Side-chain swaps in a minibinder against dihydrolipoyl dehydrogenase

This site on dihydrolipoyl dehydrogenase poses a problem of mixed chemistry: its helices and loops set hydrophobic side chains among hydroxyls, charges and backbone groups, and a binder must pay for any polar group it buries. All structures and outcomes here are computed, and none comes from an experiment.

Target sequence: MADASFDVVIVGTGPGGYVAAIRASQLGLKTAVVERERLGGICLNWGCIPTKALLRVSELRHTLGRLGDFGISVGEVSVDIEKVVAYSRGVADQLSRGVAYLMKKNGVAVIQGHARLAGPGALEVTKEGGVAETVRAAHIILATGRAGAGAAGARTRR

Starting binder, 94 residues: GLSPFDKDLLDRLMELAEKLLEGSENPEEILEEILELMKELIEQMEHPALKKFFQEIYNGFKNAFESRHGEIDHEFVYETVYGIVKFIYYLFFP

Here is the predicted structure of the unmutated complex.
Amino acid sequence: MADASFDVVIVGTGPGGYVAAIRASQLGLKTAVVERERLGGICLNWGCIPTKALLRVSELRHTLGRLGDFGISVGEVSVDIEKVVAYSRGVADQLSRGVAYLMKKNGVAVIQGHARLAGPGALEVTKEGGVAETVRAAHIILATGRAGAGAAGARTRR
Amino acid sequence: GLSPFDKDLLDRLMELAEKLLEGSENPEEILEEILELMKELIEQMEHPALKKFFQEIYNGFKNAFESRHGEIDHEFVYETVYGIVKFIYYLFFP
């Protein structure tokens, strides 16, 4: 049943969002997060984490081309793009599963869908396939899009 | 064969990301141009798995930008653009 009432609902599960959710739950608040895509948000899944993983591969390839400067010879080097992409996705997937574990461990409800403010203390969450549900909360925090930042960027909404 | 990627496009992306990081009077215009150039870069990608991967990154950026009316961490944008540009440069420009 996804129509429960919460003390705090946090929209977005980037680093600021899921950390705030854990803290709220540890303080005894009935807490949920709403995530449209994958736990961990944009940075973890489609931003700096996957691009840093790709960059590491390209830096290795670049270094191989320069090993002669250090007296090391290498033969022909080939790159399997599908495996490069899979490596990057694997890094992101592992961290996303880590966020899922923390939500469960801390008793934070996870609501999958696209959130829209629906008046004071209410969110409308639209799930895959167009089914909409109402989520009620005393406090709604918008934490979308704070990827890569060390500090929480959530804003409280009443 | 020859790289399908336009070096001028990559240079422009880095230029815009650097301007965003240094501070700009209108960062929303810079972010919009970065998104358009990312879309053009993706159109230059020939390998389907690579194209799909970068389309997912683009969609994430576009959604984040639109949902916050341009309030996005500029350092995050710089780091992501830097990673994309360097990845392509190191892998596709021997």

The binder meets the target mainly through helices 3 and 4. Each mutant carries swaps in the binder and is compared with the incumbent, the best design so far.

1. E56Q+I84L+Y90K+L91R is, in short, predicted to be far worse. Gln56 loses the salt bridge to target Arg89, and Leu84 only grazes target Thr51. Lys90 pairs with target Glu59 but gives up the ring's packing on Ser58 and His62, while Arg91 leaves target Arg61 and Val79. The pose shifts. New charges may be poor compensation for lost packing, though no swap is isolated.

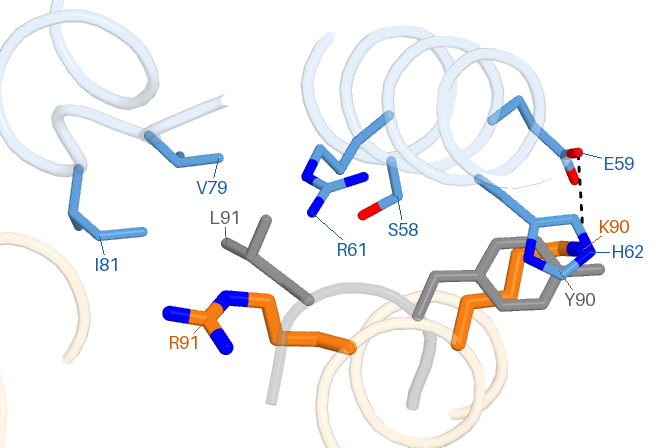
Y90K+L91R near target Ser58, Glu59, Arg61, His62 and Val79, with old side chains gray, new ones orange and target residues blue. Only one of the repeated predictions is pictured each time, with dashes for its possible hydrogen bonds; some don't hold up in repeat predictions, and the text doesn't count them.

2. With F53W+F87I, predicted affinity falls. The larger Trp53, in helix 3, reaches target Trp46 but leaves Ser88 and Arg89, and the binder's Glu56 loses its salt bridge. Ile87, in helix 4, trades target Val84 for Thr51 and Leu55. Both side chains remain hydrophobic, so shape is the likelier problem.

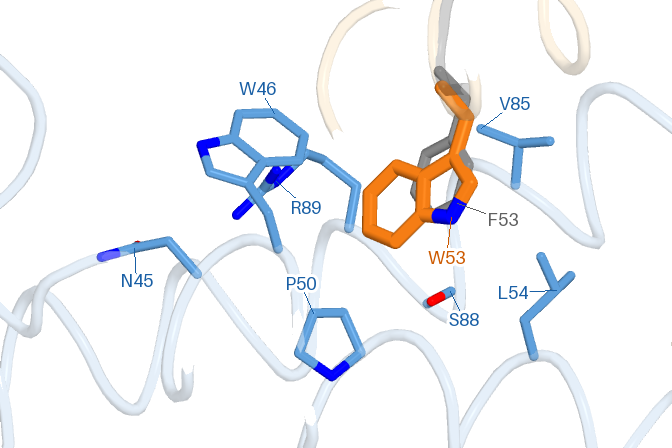
F53W among target Trp46, Pro50, Leu54, Val85, Ser88 and Arg89.

3. In the E79L mutant, the modelled interaction is preserved. Glu79 in helix 4 only brushes target Lys52, and leucine similarly skims Cys48 and Thr51, so neither appears to contribute much. The incumbent stays.

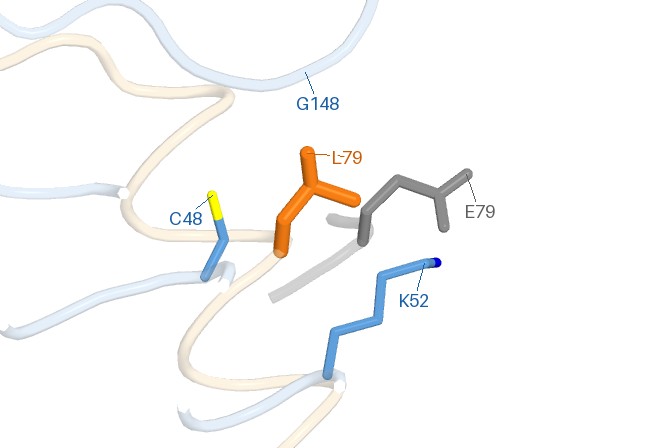
E79L near target Cys48 and Lys52.

4. R68M+K86R seems not to matter for predicted binding. Met68, in helix 3, gives up a hydrogen bond to the target's Thr144 backbone but packs against Thr144 and Gly145. Arg86 settles on target Leu55, and the binder's Thr80 gains a bond to the target's Cys48 backbone. The lost bond is apparently dispensable or offset; neither swap is kept.

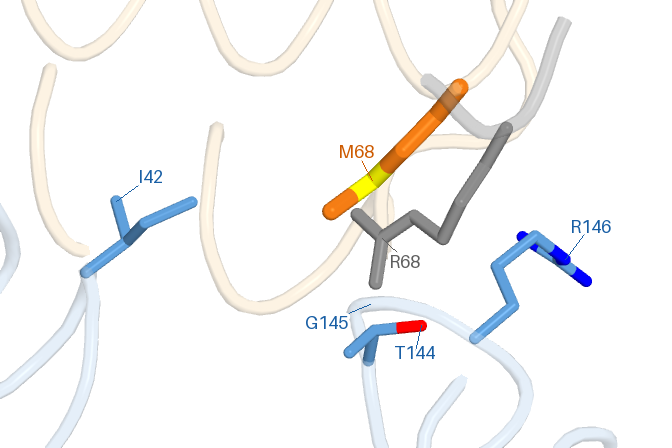
R68M beside target Thr144 and Gly145.

5. The prediction for A64M+F76Y+K86Y+F87P is, in a word, worse. Met64 packs on target Ile42, Tyr76 adds target Cys48, and Tyr86 covers target Leu55 and Ser58. However, Pro87 loses target Val84 and the pose shifts. Proline lacks a backbone NH and may distort helix 4, which could mask any benefit from the other swaps.

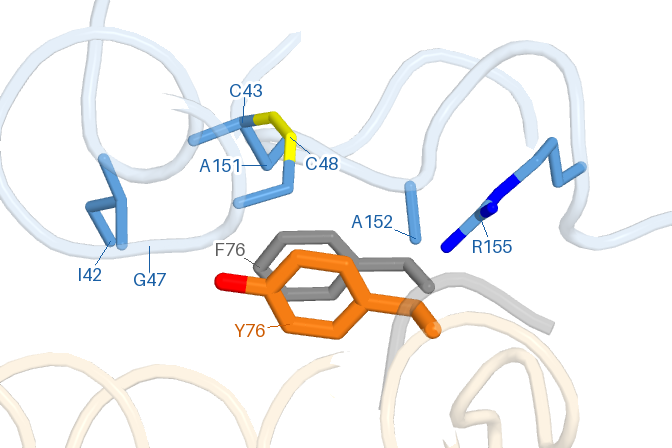
F76Y near target Cys43, Gly47 and Cys48.

6. Under A64L, computed affinity holds steady. Alanine in helix 3 scarcely reaches target Ile42, and leucine still only grazes Ile42 and Gly145. The added bulk finds little to bury and is not retained.

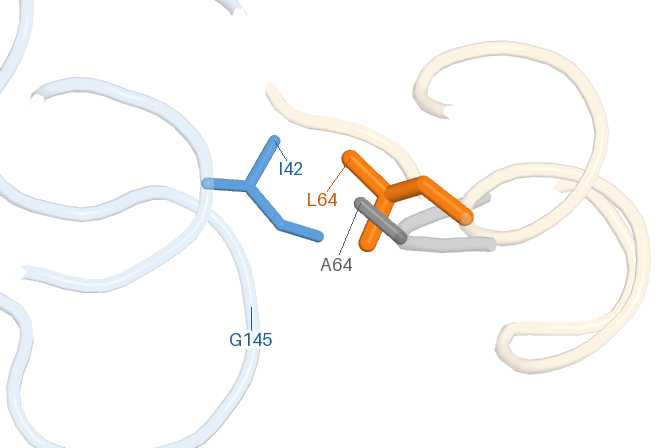
A64L near target Ile42 and Gly145.

7. In the F54L mutant, the predicted interaction is weakened. The binder's Phe54, in helix 3, rests on the target's Leu54, whereas leucine makes no lasting contact. Nearby, the binder's His47 and Leu50 lose packing on target Glu82 and Ile81, respectively. This single swap suggests that the ring's reach matters and may also support its neighbours.

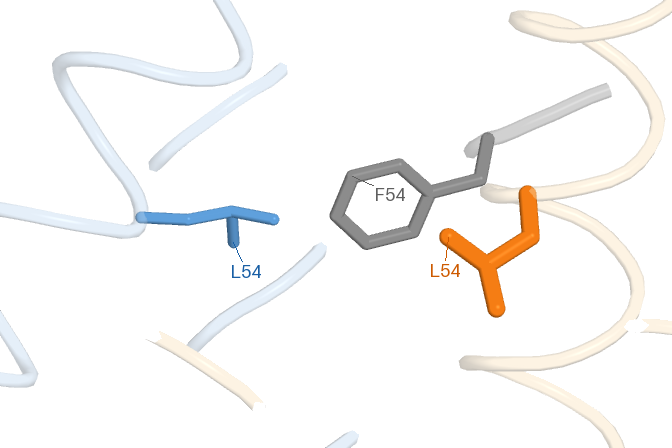
F54L opposite target Leu54.

8. F76S+G83W+K86N+L91T seems to hurt predicted binding. Ser76 forfeits the ring's packing on target Cys43 and Gly47. Trp83 spreads over target Cys48, Thr51, Lys52 and Leu55, and Asn86 meets Leu55. Thr91 hydrogen-bonds to target Ser58 but leaves Arg61 and Val79. The pose shifts, perhaps through lost hydrophobic anchors or crowding by tryptophan.

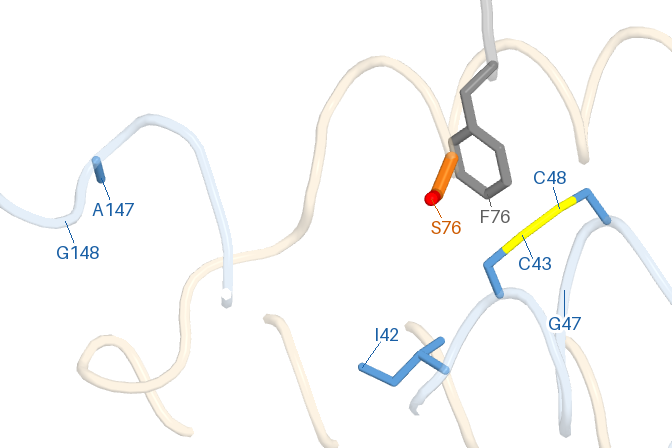
F76S near target Cys43, Gly47 and Cys48.

9. N63D is best summed up as neutral in the prediction. Asn63 in helix 3 has no persistent partner, while aspartate forms a salt bridge with target Arg36. An exposed ion pair may barely repay the cost of shedding water, and the swap is not kept.

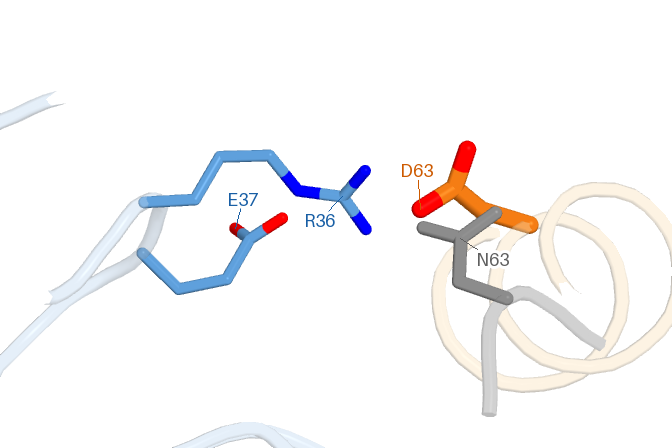
N63D near target Arg36 and Glu37.

10. With F53P+R68K+F87V+L91A, predicted affinity falls sharply. The mutant cannot be placed reliably on the target, so its contacts are unknown. The swaps shrink side chains that covered target Leu54, Val79, Val84 and Val85, shorten the donor to Thr144, and put proline in helix 3. Lost packing and a disturbed helix are both plausible causes.

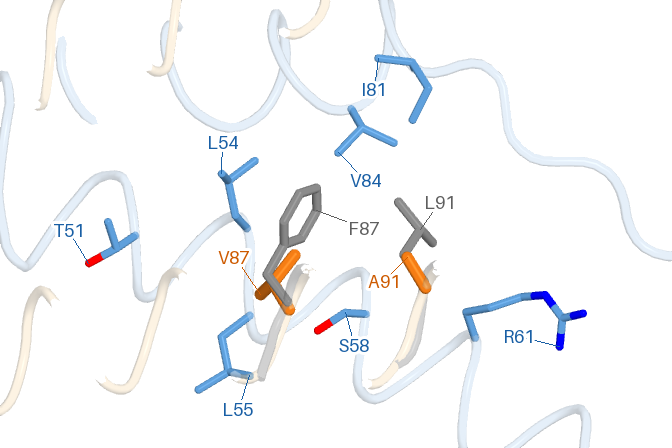
F87V+L91A laid onto the incumbent's pose, near target Leu54, Arg61 and Val84.

11. In the G83N mutant, the modelled interaction is strengthened. Gly83 in helix 4 hardly reaches target Leu55. Asparagine hydrogen-bonds to the target's Cys48 backbone and to Thr51, and packs against Thr51 and Lys52. The binder's Thr80 also bonds to Cys48, though it did so in neutral mutants too. A compact amide probably suits this spot by filling space while satisfying polar groups. This mutant becomes the incumbent.

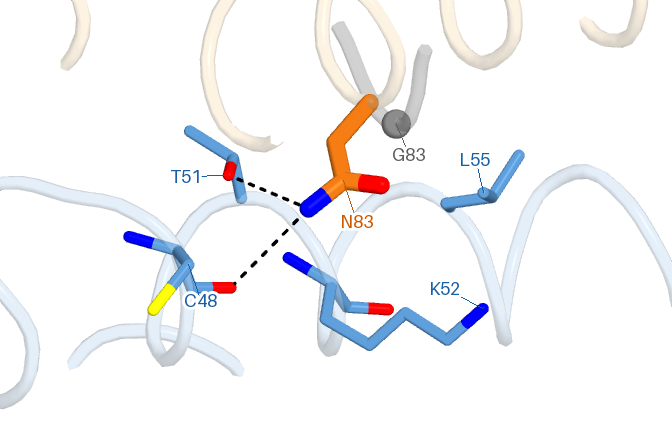
G83N among target Cys48, Thr51, Lys52 and Leu55.

12. F53M+I57F+R68S+E75K seems to make little difference to predicted binding. Met53 keeps the phenylalanine's contacts with target Leu54, Val85, Ser88 and Arg89, and Phe57 extends from target Trp46 and Pro50 to Thr51 and Leu54. Ser68 loses the bond to target Thr144, and Lys75 drops a faint contact with target Ala151 and Ala152. Gains and losses may cancel, and the incumbent stays.

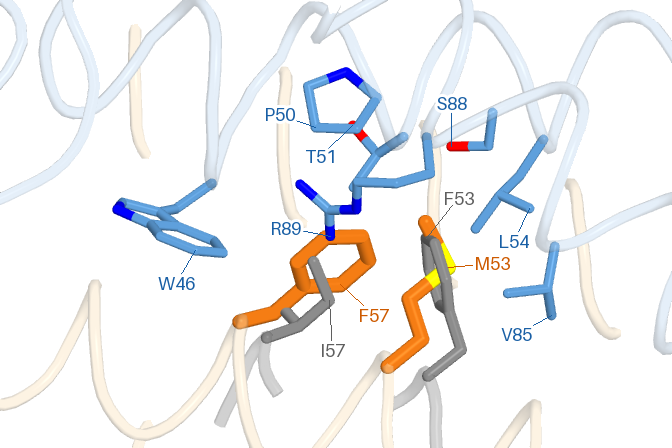
F53M+I57F among target Trp46, Pro50, Leu54, Val85 and Arg89.

13. For F54Y+R68N+E71M+D73E, the predicted result is neutral. Tyr54 keeps a ring on target Leu54, consistent with a need for aromatic reach. Asn68 loses the bond to target Thr144, while the loop residues Met71 and Glu73 only skim the target's Gly145 to Ala149 stretch. The binder's Asn83 also loses its bond to target Cys48, without evident net cost. None of the swaps is carried forward.

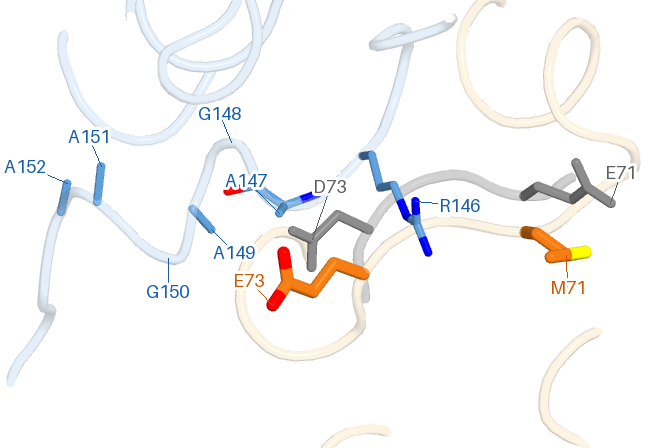
E71M+D73E along the target segment from Arg146 to Ala152.

14. Through I57T+R68N, predicted affinity rises. Like isoleucine, Thr57 in helix 3 packs on target Trp46; it loses Pro50 but adds a hydrogen bond to the Trp46 backbone. Asn68 again only grazes target Thr144 and Gly145. Threonine, branched like isoleucine but bearing a hydroxyl, is the likelier contributor, although it is never tested alone. Both swaps enter the incumbent.

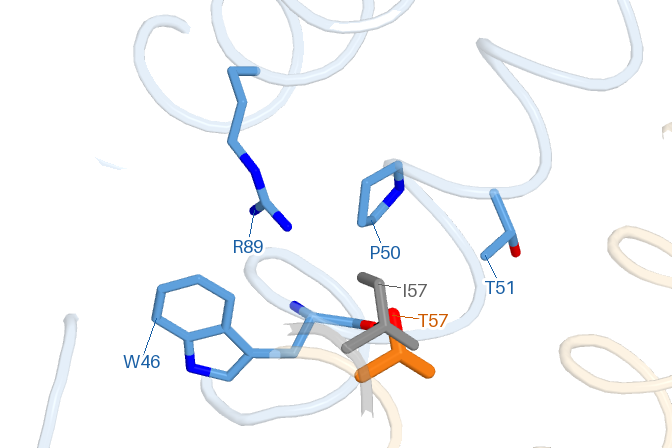
I57T beside target Trp46 and Pro50.

15. In the H47N+G60A+E71D+I72M mutant, the computed interaction is strengthened. Asn47, in a loop, keeps target Ile81 but releases Glu82. Ala60 adds a methyl against target Trp46 and may steady helix 3. Glu71 only brushed target Arg146, whereas the shorter Asp71 packs on it and forms a salt bridge. Met72 remains marginal, and the binder's His74 gains a hydrogen bond to target Arg146. The benefit cannot be assigned to one swap, and all are kept.

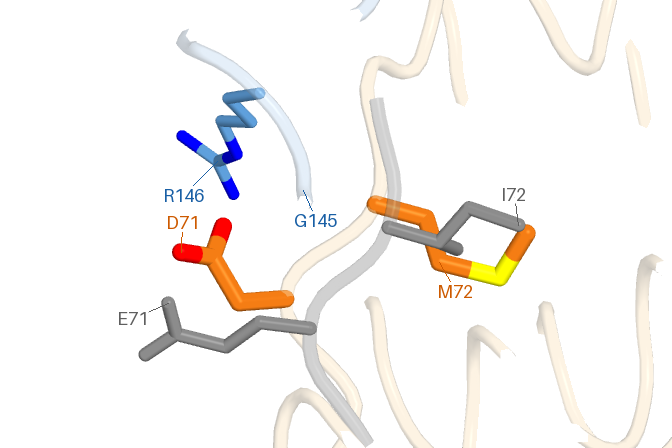
E71D+I72M near target Gly145 and Arg146.

The best design overall is H47N+I57T+G60A+R68N+E71D+I72M+G83N. It is predicted to bind far better than the start, with a confidently modelled interface.

Final binder: GLSPFDKDLLDRLMELAEKLLEGSENPEEILEEILELMKELIEQMENPALKKFFQETYNAFKNAFESNHGDMDHEFVYETVYNIVKFIYYLFFP

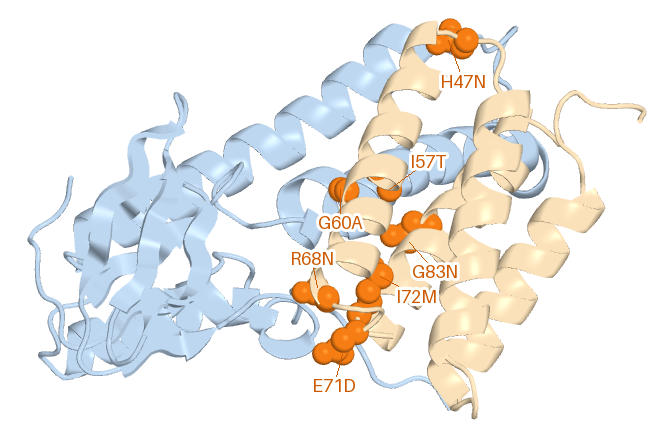
The final complex, with the target pale blue, the binder pale orange and side chains that differ from the start as orange spheres.

The predictions favor a hydrophobic frame with compact polar residues at particular points. In the binder, position 54 calls for an aromatic ring against target Leu54, and position 53 for phenylalanine, or perhaps methionine, across target Leu54, Val85 and Arg89. Phe76, Phe87, Tyr90, Leu91 and the salt bridge from Glu56 to target Arg89 appear worth keeping, although they were changed only in combinations.

Among polar additions, the clearest support is for Asn83, facing target Thr51 and the Cys48 backbone. Thr57 and Ala60 against target Trp46, and Asp71 against target Arg146, are favored as parts of groups. Position 68 tolerates varied side chains, while extra hydrophobicity at 64 or 79 and a charge at 63 bring no predicted gain. The predictions argue against shrinking the hydrophobic anchors, exchanging them for charged residues, or placing proline in the contacting helices.